# A nanobody against a DUF1918 domain

The target was a DUF1918 domain-containing protein from Streptomycetaceae, and the sequence used may be just one domain of it.

Target sequence: MQRVMQTLEVMPDGVRRGDVIAVGGIPHRVRDVRELRGRRKRLEFEDGNVFVLGPWVAVKVARDRNAGGGPVRHWR

The binder was a 125-residue nanobody, numbered here sequentially along its chain rather than by an antibody scheme.

Starting nanobody: QVQLVESGGGSVQAGGSLRLSCAASGTTSSIKVLGWFRQAPGKEREGVAALYPADRYTYYADSVKGRFTVSLDNAKNTVYLQMNSLKPEDTALYYCAAARRKIDFKKEIGKIDYWGQGTQVTVSA

Predicted starting complex, target first:
């Protein structure tokens, strides 16, 4: 059986390379994340499409359950 | 070039479970999304659940979330729909469906490339 990824809600700072996000109902895998001015995040997907997140909008992502590492611990 | 054959439909009482199977044959490596549609009498055919193998991502219609599970056995080229906590409103003809492009199963039924013949699910009150 093929494993499916876990779904979680994250703030834009919590989006990681490898996350899958549905945009327009179609899943896209994040290849790169870059910060823009105004604390927005520019997501580049593996297919070359780009999606920009505002700083305070939670998004649902699918993430591999076996991926290492939790959220970054407290450090500025 | 892809054939889809459903099985597993039948009659159950409300609260019961059924598992549908859809065996795919032919050039199955070309499939980017596959899953299930259903059509109740007098209603339009609607997407129920989809699996995007490359993304390991699943879609579910709101009406079935938490009750239905789509899964894929790559070795058998077979997609399953496990249906739990069935309700009379789940009564419908269920179709296996697949597309060669990643499409939106909720909105883009017209872009489905391959359809099965359907299997009936009937849920008694």
């Amino acid at each position: 059986m093929q494993r499916v990824m876990q779904t979680l809600e994250v703030m834009p700072d919590g989006v990681r390379r490898g996350d899958v996000i549905a945009v327009g109902g179609i899943p896209h895998r994040v290849r790169d994340v870059r910060e823009l001015r105004g604390r927005r995040k520019r997501l580049e997907f593996e297919d070359g499409n780009v999606f920009v997140l505002g700083p305070w909008v939670a998004v649902k992502v699918a993430r591999d359950r076996n991926a290492g590492g939790g959220p970054v611990r407290h450090w500025r | 070039q892809v054939q889809l054959v459903e099985s597993g439909g039948g009659s159950v009482q409300a609260g019961g479970s059924l598992r549908l199977s859809c065996a795919a044959s032919g050039t199955t490596s070309s499939i980017k999304v596959l899953g299930w549609f259903r059509q109740a009498p007098g209603k339009e055919r609607e997407g129920v659940a989809a699996l995007y193998p490359a993304d390991r991502y699943t879609y579910y219609a709101d009406s079935v979330k938490g009750r239905f599970t789509v899964s894929l056995d790559n070795a058998k080229n077979t997609v399953y729909l496990q249906m739990n906590s069935l309700k009379p409103e789940d009564t419908a003809l269920y179709y296996c469906a697949a597309a060669r492009r990643k499409i939106d199963f909720k909105k883009e039924i017209g872009k489905i490339d391959y359809w099965g013949q359907g299997t009936q699910v009937t849920v008694s009150a």

The site on the target combined strand residues V20, A22, I26 to R29 and A62 with loop residues M1 to M5, G24, G25 and D64. All structures and outcomes here were computed, and none reflects a measured affinity. Each round was made on, and compared with, the best design so far, the incumbent. The starting nanobody had no reliably modelled position on the target.

## CDR3, CDR2 and the target's strands

Round 1 made the CDR3 change D104->N, and predicted binding was reduced. Neither version could be placed with confidence, so there were no contacts to explain the difference. The starting design stayed.

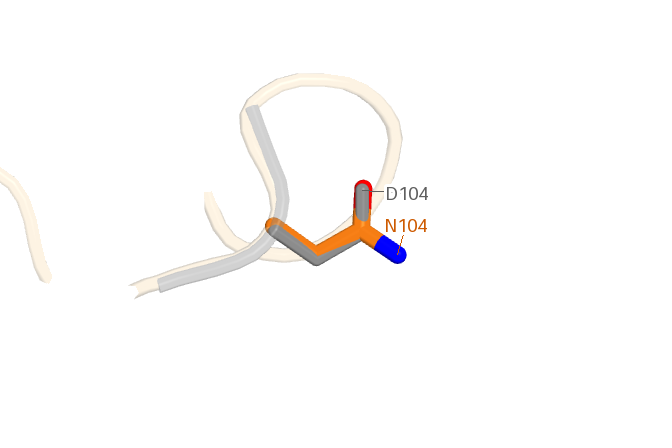
D104->N, with the old binder laid onto the new pose, the old side chain gray and the new one orange; target residues, blue in these close-ups, are too distant to appear. Each close-up shows one of several predicted models, with close polar atoms joined by dashes; only those that persist from model to model count as bonds in the text.

Round 2 paired D55->F in CDR2 with G110->D in CDR3, and predicted binding improved. A defined pose emerged, with F55 lying against the target's V20, P27, H28 and R29, while D110 made no consistent contact. An aromatic ring suits the nonpolar surfaces of valine and proline and can rest against histidine and arginine. That made F55 the likelier contributor, although this round did not separate the changes. Both entered the new incumbent.

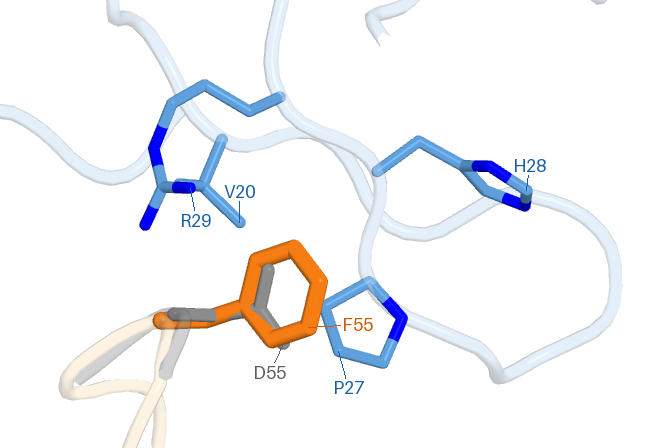
D55->F beside the target's V20, P27, H28 and R29.

In round 3, F55->D with K102->F in CDR3 sharply reduced predicted binding. The model lost its defined pose, in which F55 had covered its strand patch and K102 had lain along the target's I26 and P27, hydrogen bonding to the P27 backbone. Returning a small charged group to a partly nonpolar patch was a plausible cause, but F102 may have contributed. Neither change was kept.

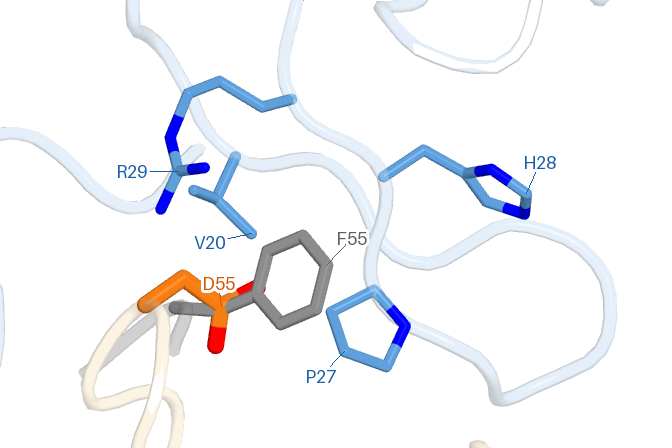
F55->D near the target's V20, P27, H28 and R29, with the variant laid onto the earlier design's pose.

Round 4 brought two CDR3 changes, K102->L and K106->R, and improved predicted binding. L102 only grazed the target's I26, giving up the lysine's contacts with P27, and position 106 had no lasting contact as either residue. Elsewhere, the binder's D104 lost contact with I26, while its R56 gained a hydrogen bond to the backbone of the target's R3. A small resettling toward the target's N-terminus might explain the gain, since the contacts at the changed positions did not. This pair was carried forward.

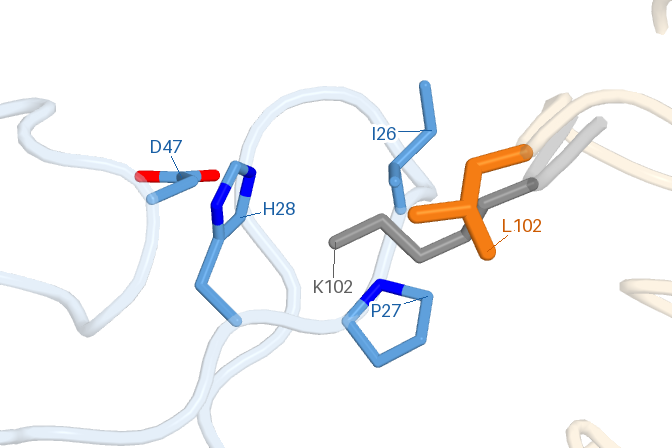
K102->L with the target's I26, P27, H28 and D47.

## CDR2 between the N-terminus and the strands

Round 5 combined L51->F and Y57->L in CDR2, and predicted binding was greatly reduced. F51 made fuller contact with the target's Q2 and V4 than leucine had. However, where Y57 had spanned V20, P27 and A62, L57 reached only P27. The hydrogen bond from the binder's R56 to R3 also disappeared, as did a presumably unfavorable approach between the binder's K65 and the target's K60. Lost aromatic coverage probably mattered, though the larger residue at 51 could also have disturbed the loop. The incumbent stood.

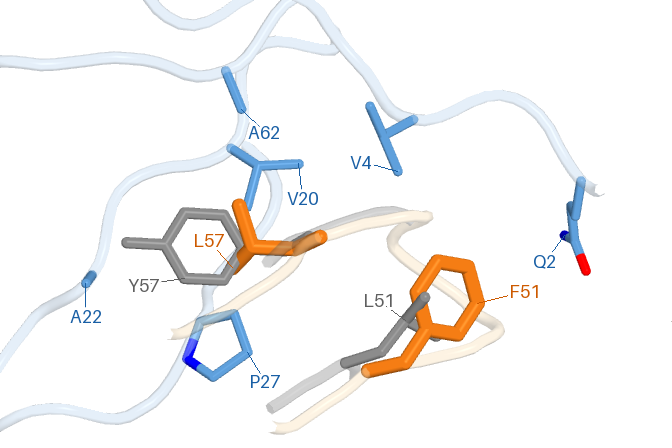
Y57->L and L51->F among the target's Q2, V4, V20, A22, P27 and A62.

With F55->V alone in round 6, predicted binding was again much reduced. The ring's contacts with the target's V20, P27, H28 and R29 gave way to an uncertain pose. Valine is nonpolar but short and branched near the backbone, so hydrophobicity alone apparently could not replace the reach and flat face of phenylalanine. F55 stayed.

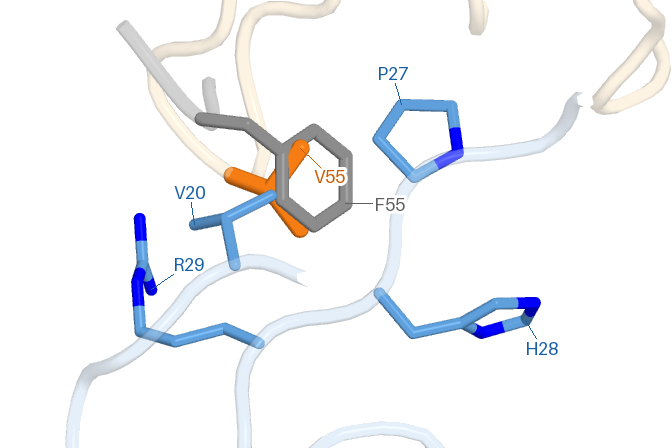
F55->V next to the target's V20, P27, H28 and R29.

## CDR3 and CDR1

Round 7 returned to D104->N, and predicted binding improved. D104 had rested against the target's G25; N104 kept that contact and added a hydrogen bond to the G24 backbone. An amide can donate a hydrogen bond to a backbone carbonyl, which a charged aspartate cannot, and this probably explained the gain. The contrast with round 1 suggested that the change helped only once the rest of the binder held it beside this glycine loop. N104 joined the incumbent.

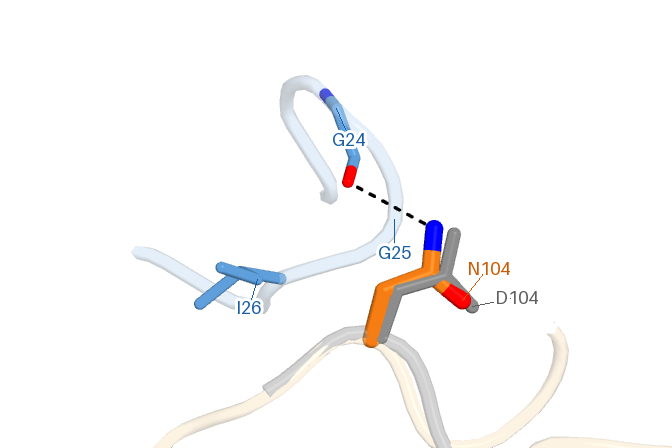
D104->N alongside the target's G24, G25 and I26.

In round 8, L34->M in CDR1 and I112->F in CDR3 reduced predicted binding substantially. Neither position consistently touched the target before or after, yet the pose moved. The effect was presumably indirect, perhaps through the way the binder's loops sat against its own body. The pair was discarded.

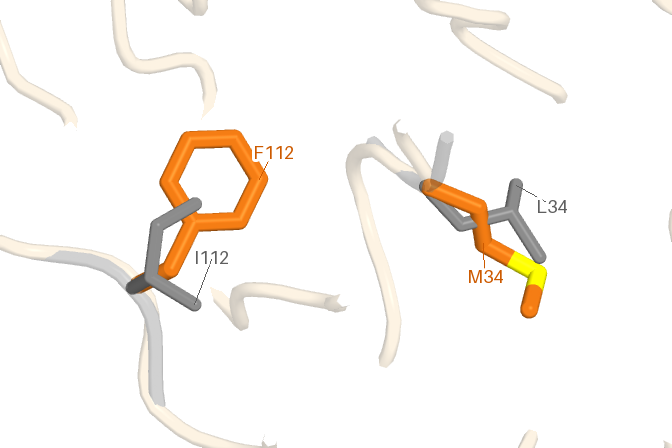
L34->M and I112->F, with the old binder laid onto the new pose and no target residue near enough to draw.

## CDR2 and its surroundings

Round 9 tried L51->Y with F55->I, and the reduction in predicted binding was large. L51 had brushed the target's Q2 and V4, and F55 had covered the patch around P27, but the variant could not be placed reliably. Isoleucine may have shared valine's shortcomings at 55, although the bulkier tyrosine at 51 could not be cleared of blame. The incumbent remained.

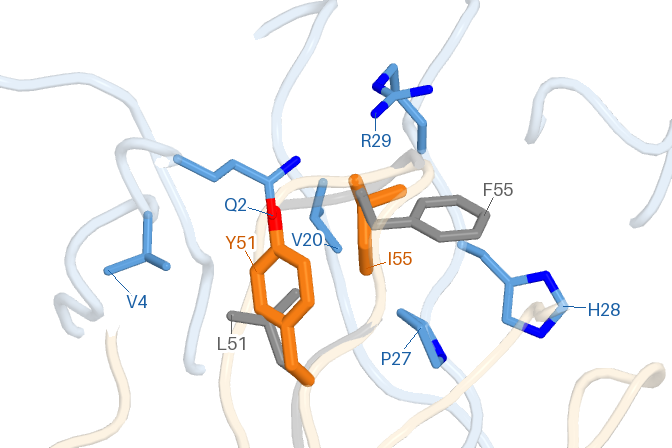
F55->I and L51->Y near the target's Q2, V4, V20, P27, H28 and R29, with the variant laid onto the earlier design's pose.

L34->M by itself, in round 10, left predicted binding essentially unchanged. Like leucine, methionine made no persistent contact with the target. This pointed to I112->F, alone or in combination with M34, as the source of the loss in round 8. The incumbent kept L34.

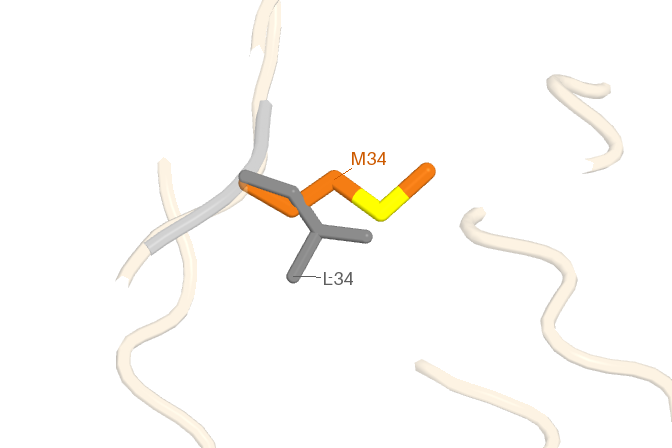
L34->M, with no target residue close enough to be shown.

Round 11 changed neighboring CDR2 residues, Y52->N and P53->I, and predicted binding was severely reduced. Y52 had lain against the target's P27, and the P53 backbone had hydrogen bonded to Q2; the variant had no dependable pose. Asparagine removed a ring from the proline contact, while isoleucine removed a backbone constraint that may have shaped the loop. Either could have been responsible, and neither was adopted.

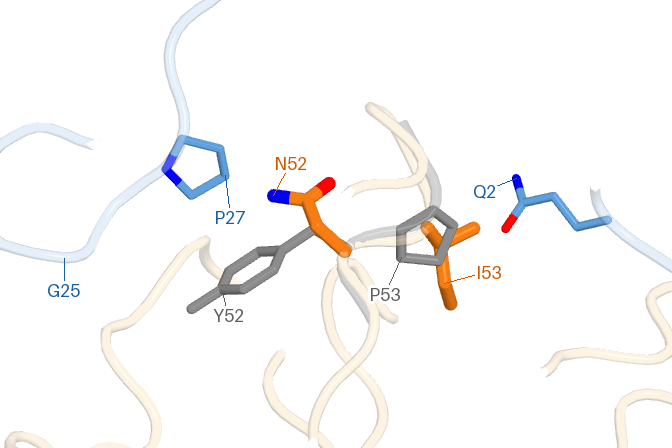
Y52->N and P53->I near the target's Q2, G25 and P27, with the variant laid onto the earlier design's pose.

For round 12, F55->D came with L102->I, and predicted binding was heavily reduced. With the pose unresolved, neither the F55 strand contacts nor the light touch of L102 on the target's I26 could be recovered. Given the result with valine alone, losing the ring seemed a likelier cause than the modest change at 102. The incumbent held.

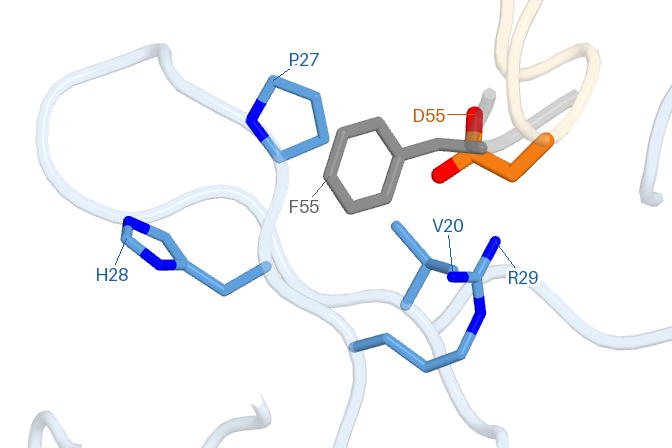
F55->D by the target's V20, P27, H28 and R29, with the variant laid onto the earlier design's pose.

## The binder's contacts with V4 and nearby residues

Round 13 joined T58->I in CDR2 to I103->F in CDR3, and predicted binding was much reduced. Position 58 still met the target's V4, and position 103 still only skimmed G25 and I26. The binder's L102 settled more firmly against I26, but its framework residue Y80 lost contact with M1. These modest differences did not clearly account for so large a loss, and both changes were dropped.

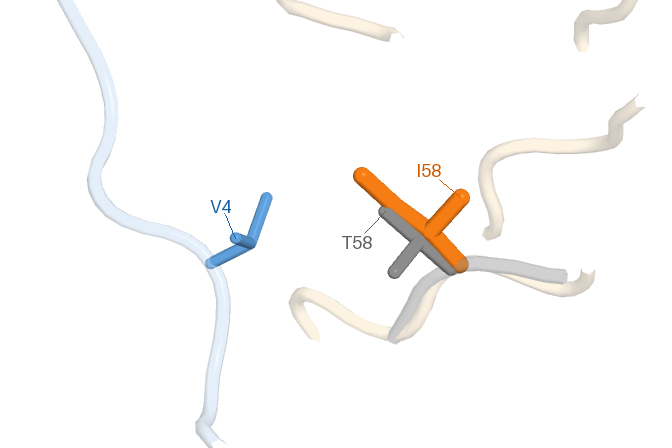
T58->I beside the target's V4.

In round 14, the single change T58->R reduced predicted binding drastically. Threonine had sat against the target's V4, whereas the arginine variant found no convincing pose. A long, positive side chain was plausibly a poor match for a small nonpolar contact adjacent to the target's R3. T58 was retained.

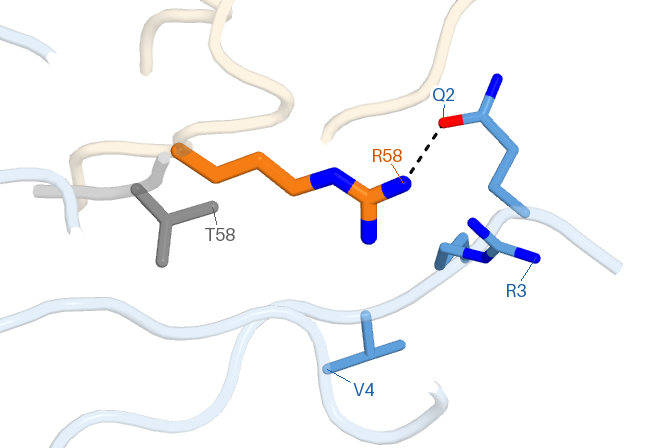
T58->R with the target's Q2, R3 and V4.

Round 15 tested L51->Q alone, and predicted binding was strongly reduced. Leucine had lightly touched the target's Q2 and V4, while glutamine kept only the slight Q2 contact. The loss seemed large for such a marginal contact, so leucine may also have supported CDR2 in a way that a polar side chain could not. L51 stayed.

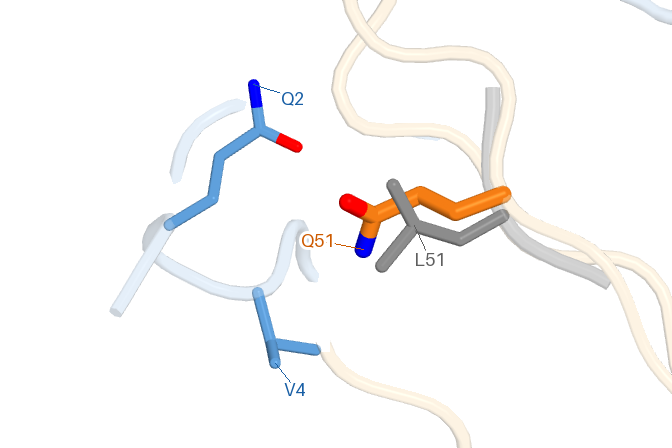
L51->Q near the target's Q2 and V4.

Round 16 made two conservative changes, F55->Y and T58->S, and predicted binding was reduced by a wide margin. Y55 still lay against the target's V20, P27, H28 and R29, and S58 still met V4, so the contacts offered no clear explanation. The added hydroxyl at 55 or the missing methyl at 58 might have spoiled a close fit. The incumbent was not replaced.

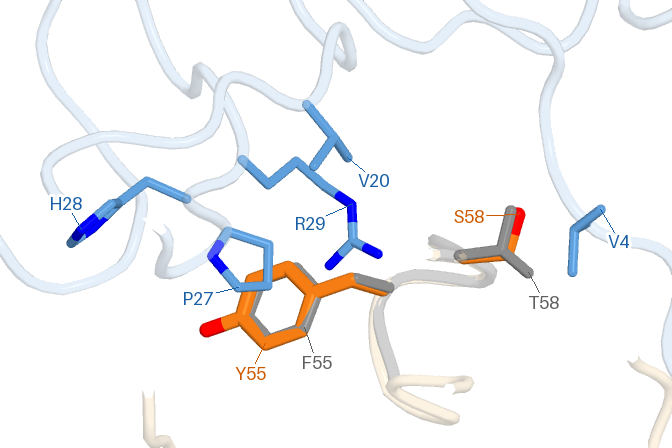
F55->Y and T58->S with the target's V4, V20, P27, H28 and R29.

## The whole interface

The best design came from round 7 and carried D55->F, K102->L, D104->N, K106->R and G110->D. Its predicted binding was greatly improved over the start, although confidence in the modelled interface was only moderate.

Final nanobody: QVQLVESGGGSVQAGGSLRLSCAASGTTSSIKVLGWFRQAPGKEREGVAALYPAFRYTYYADSVKGRFTVSLDNAKNTVYLQMNSLKPEDTALYYCAAARRLINFRKEIDKIDYWGQGTQVTVSA

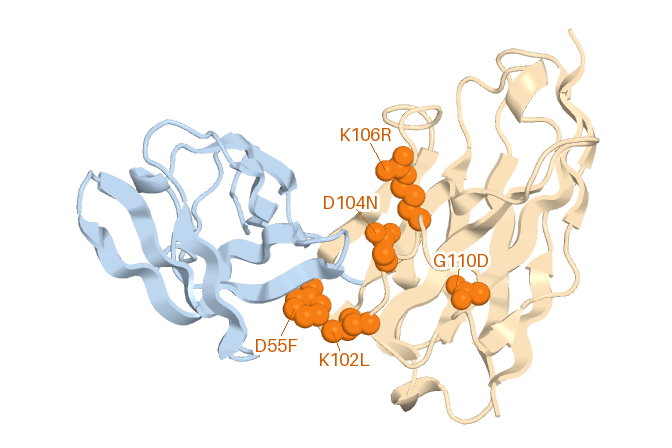
The final complex, with the target pale blue, the binder pale orange and the side chains that differ from the start as orange spheres.

CDR2 carried most of the modelled interface. The binder's Y52, F55 and Y57 gathered around the target's P27, with F55 extending to V20, H28 and R29, and Y57 to V20 and A62. The backbones of P53 and A54 hydrogen bonded to the target's Q2 and R29, respectively. R56 ran along Q2, R3 and M5, formed a backbone hydrogen bond with M5 and made a salt bridge with D64. The framework helped hold the target's N-terminus, with L72 pairing backbone to backbone with Q2, and D73 and Y80 resting against M1.

For this target, the predictions favored phenylalanine at binder position 55, compact threonine at 58 against V4, nonpolar leucine at 51, and an amide at 104 for the G24 backbone once the pose was established. They also supported keeping Y52, P53 and Y57, though these were changed only in pairs, and the best model featured a positive R56, which was never varied. They argued against small or branched replacements at 55, arginine at 58 and glutamine at 51. More tentatively, they disfavored aromatic bulk at 51 or 112 and the seemingly mild pairing of Y55 with S58.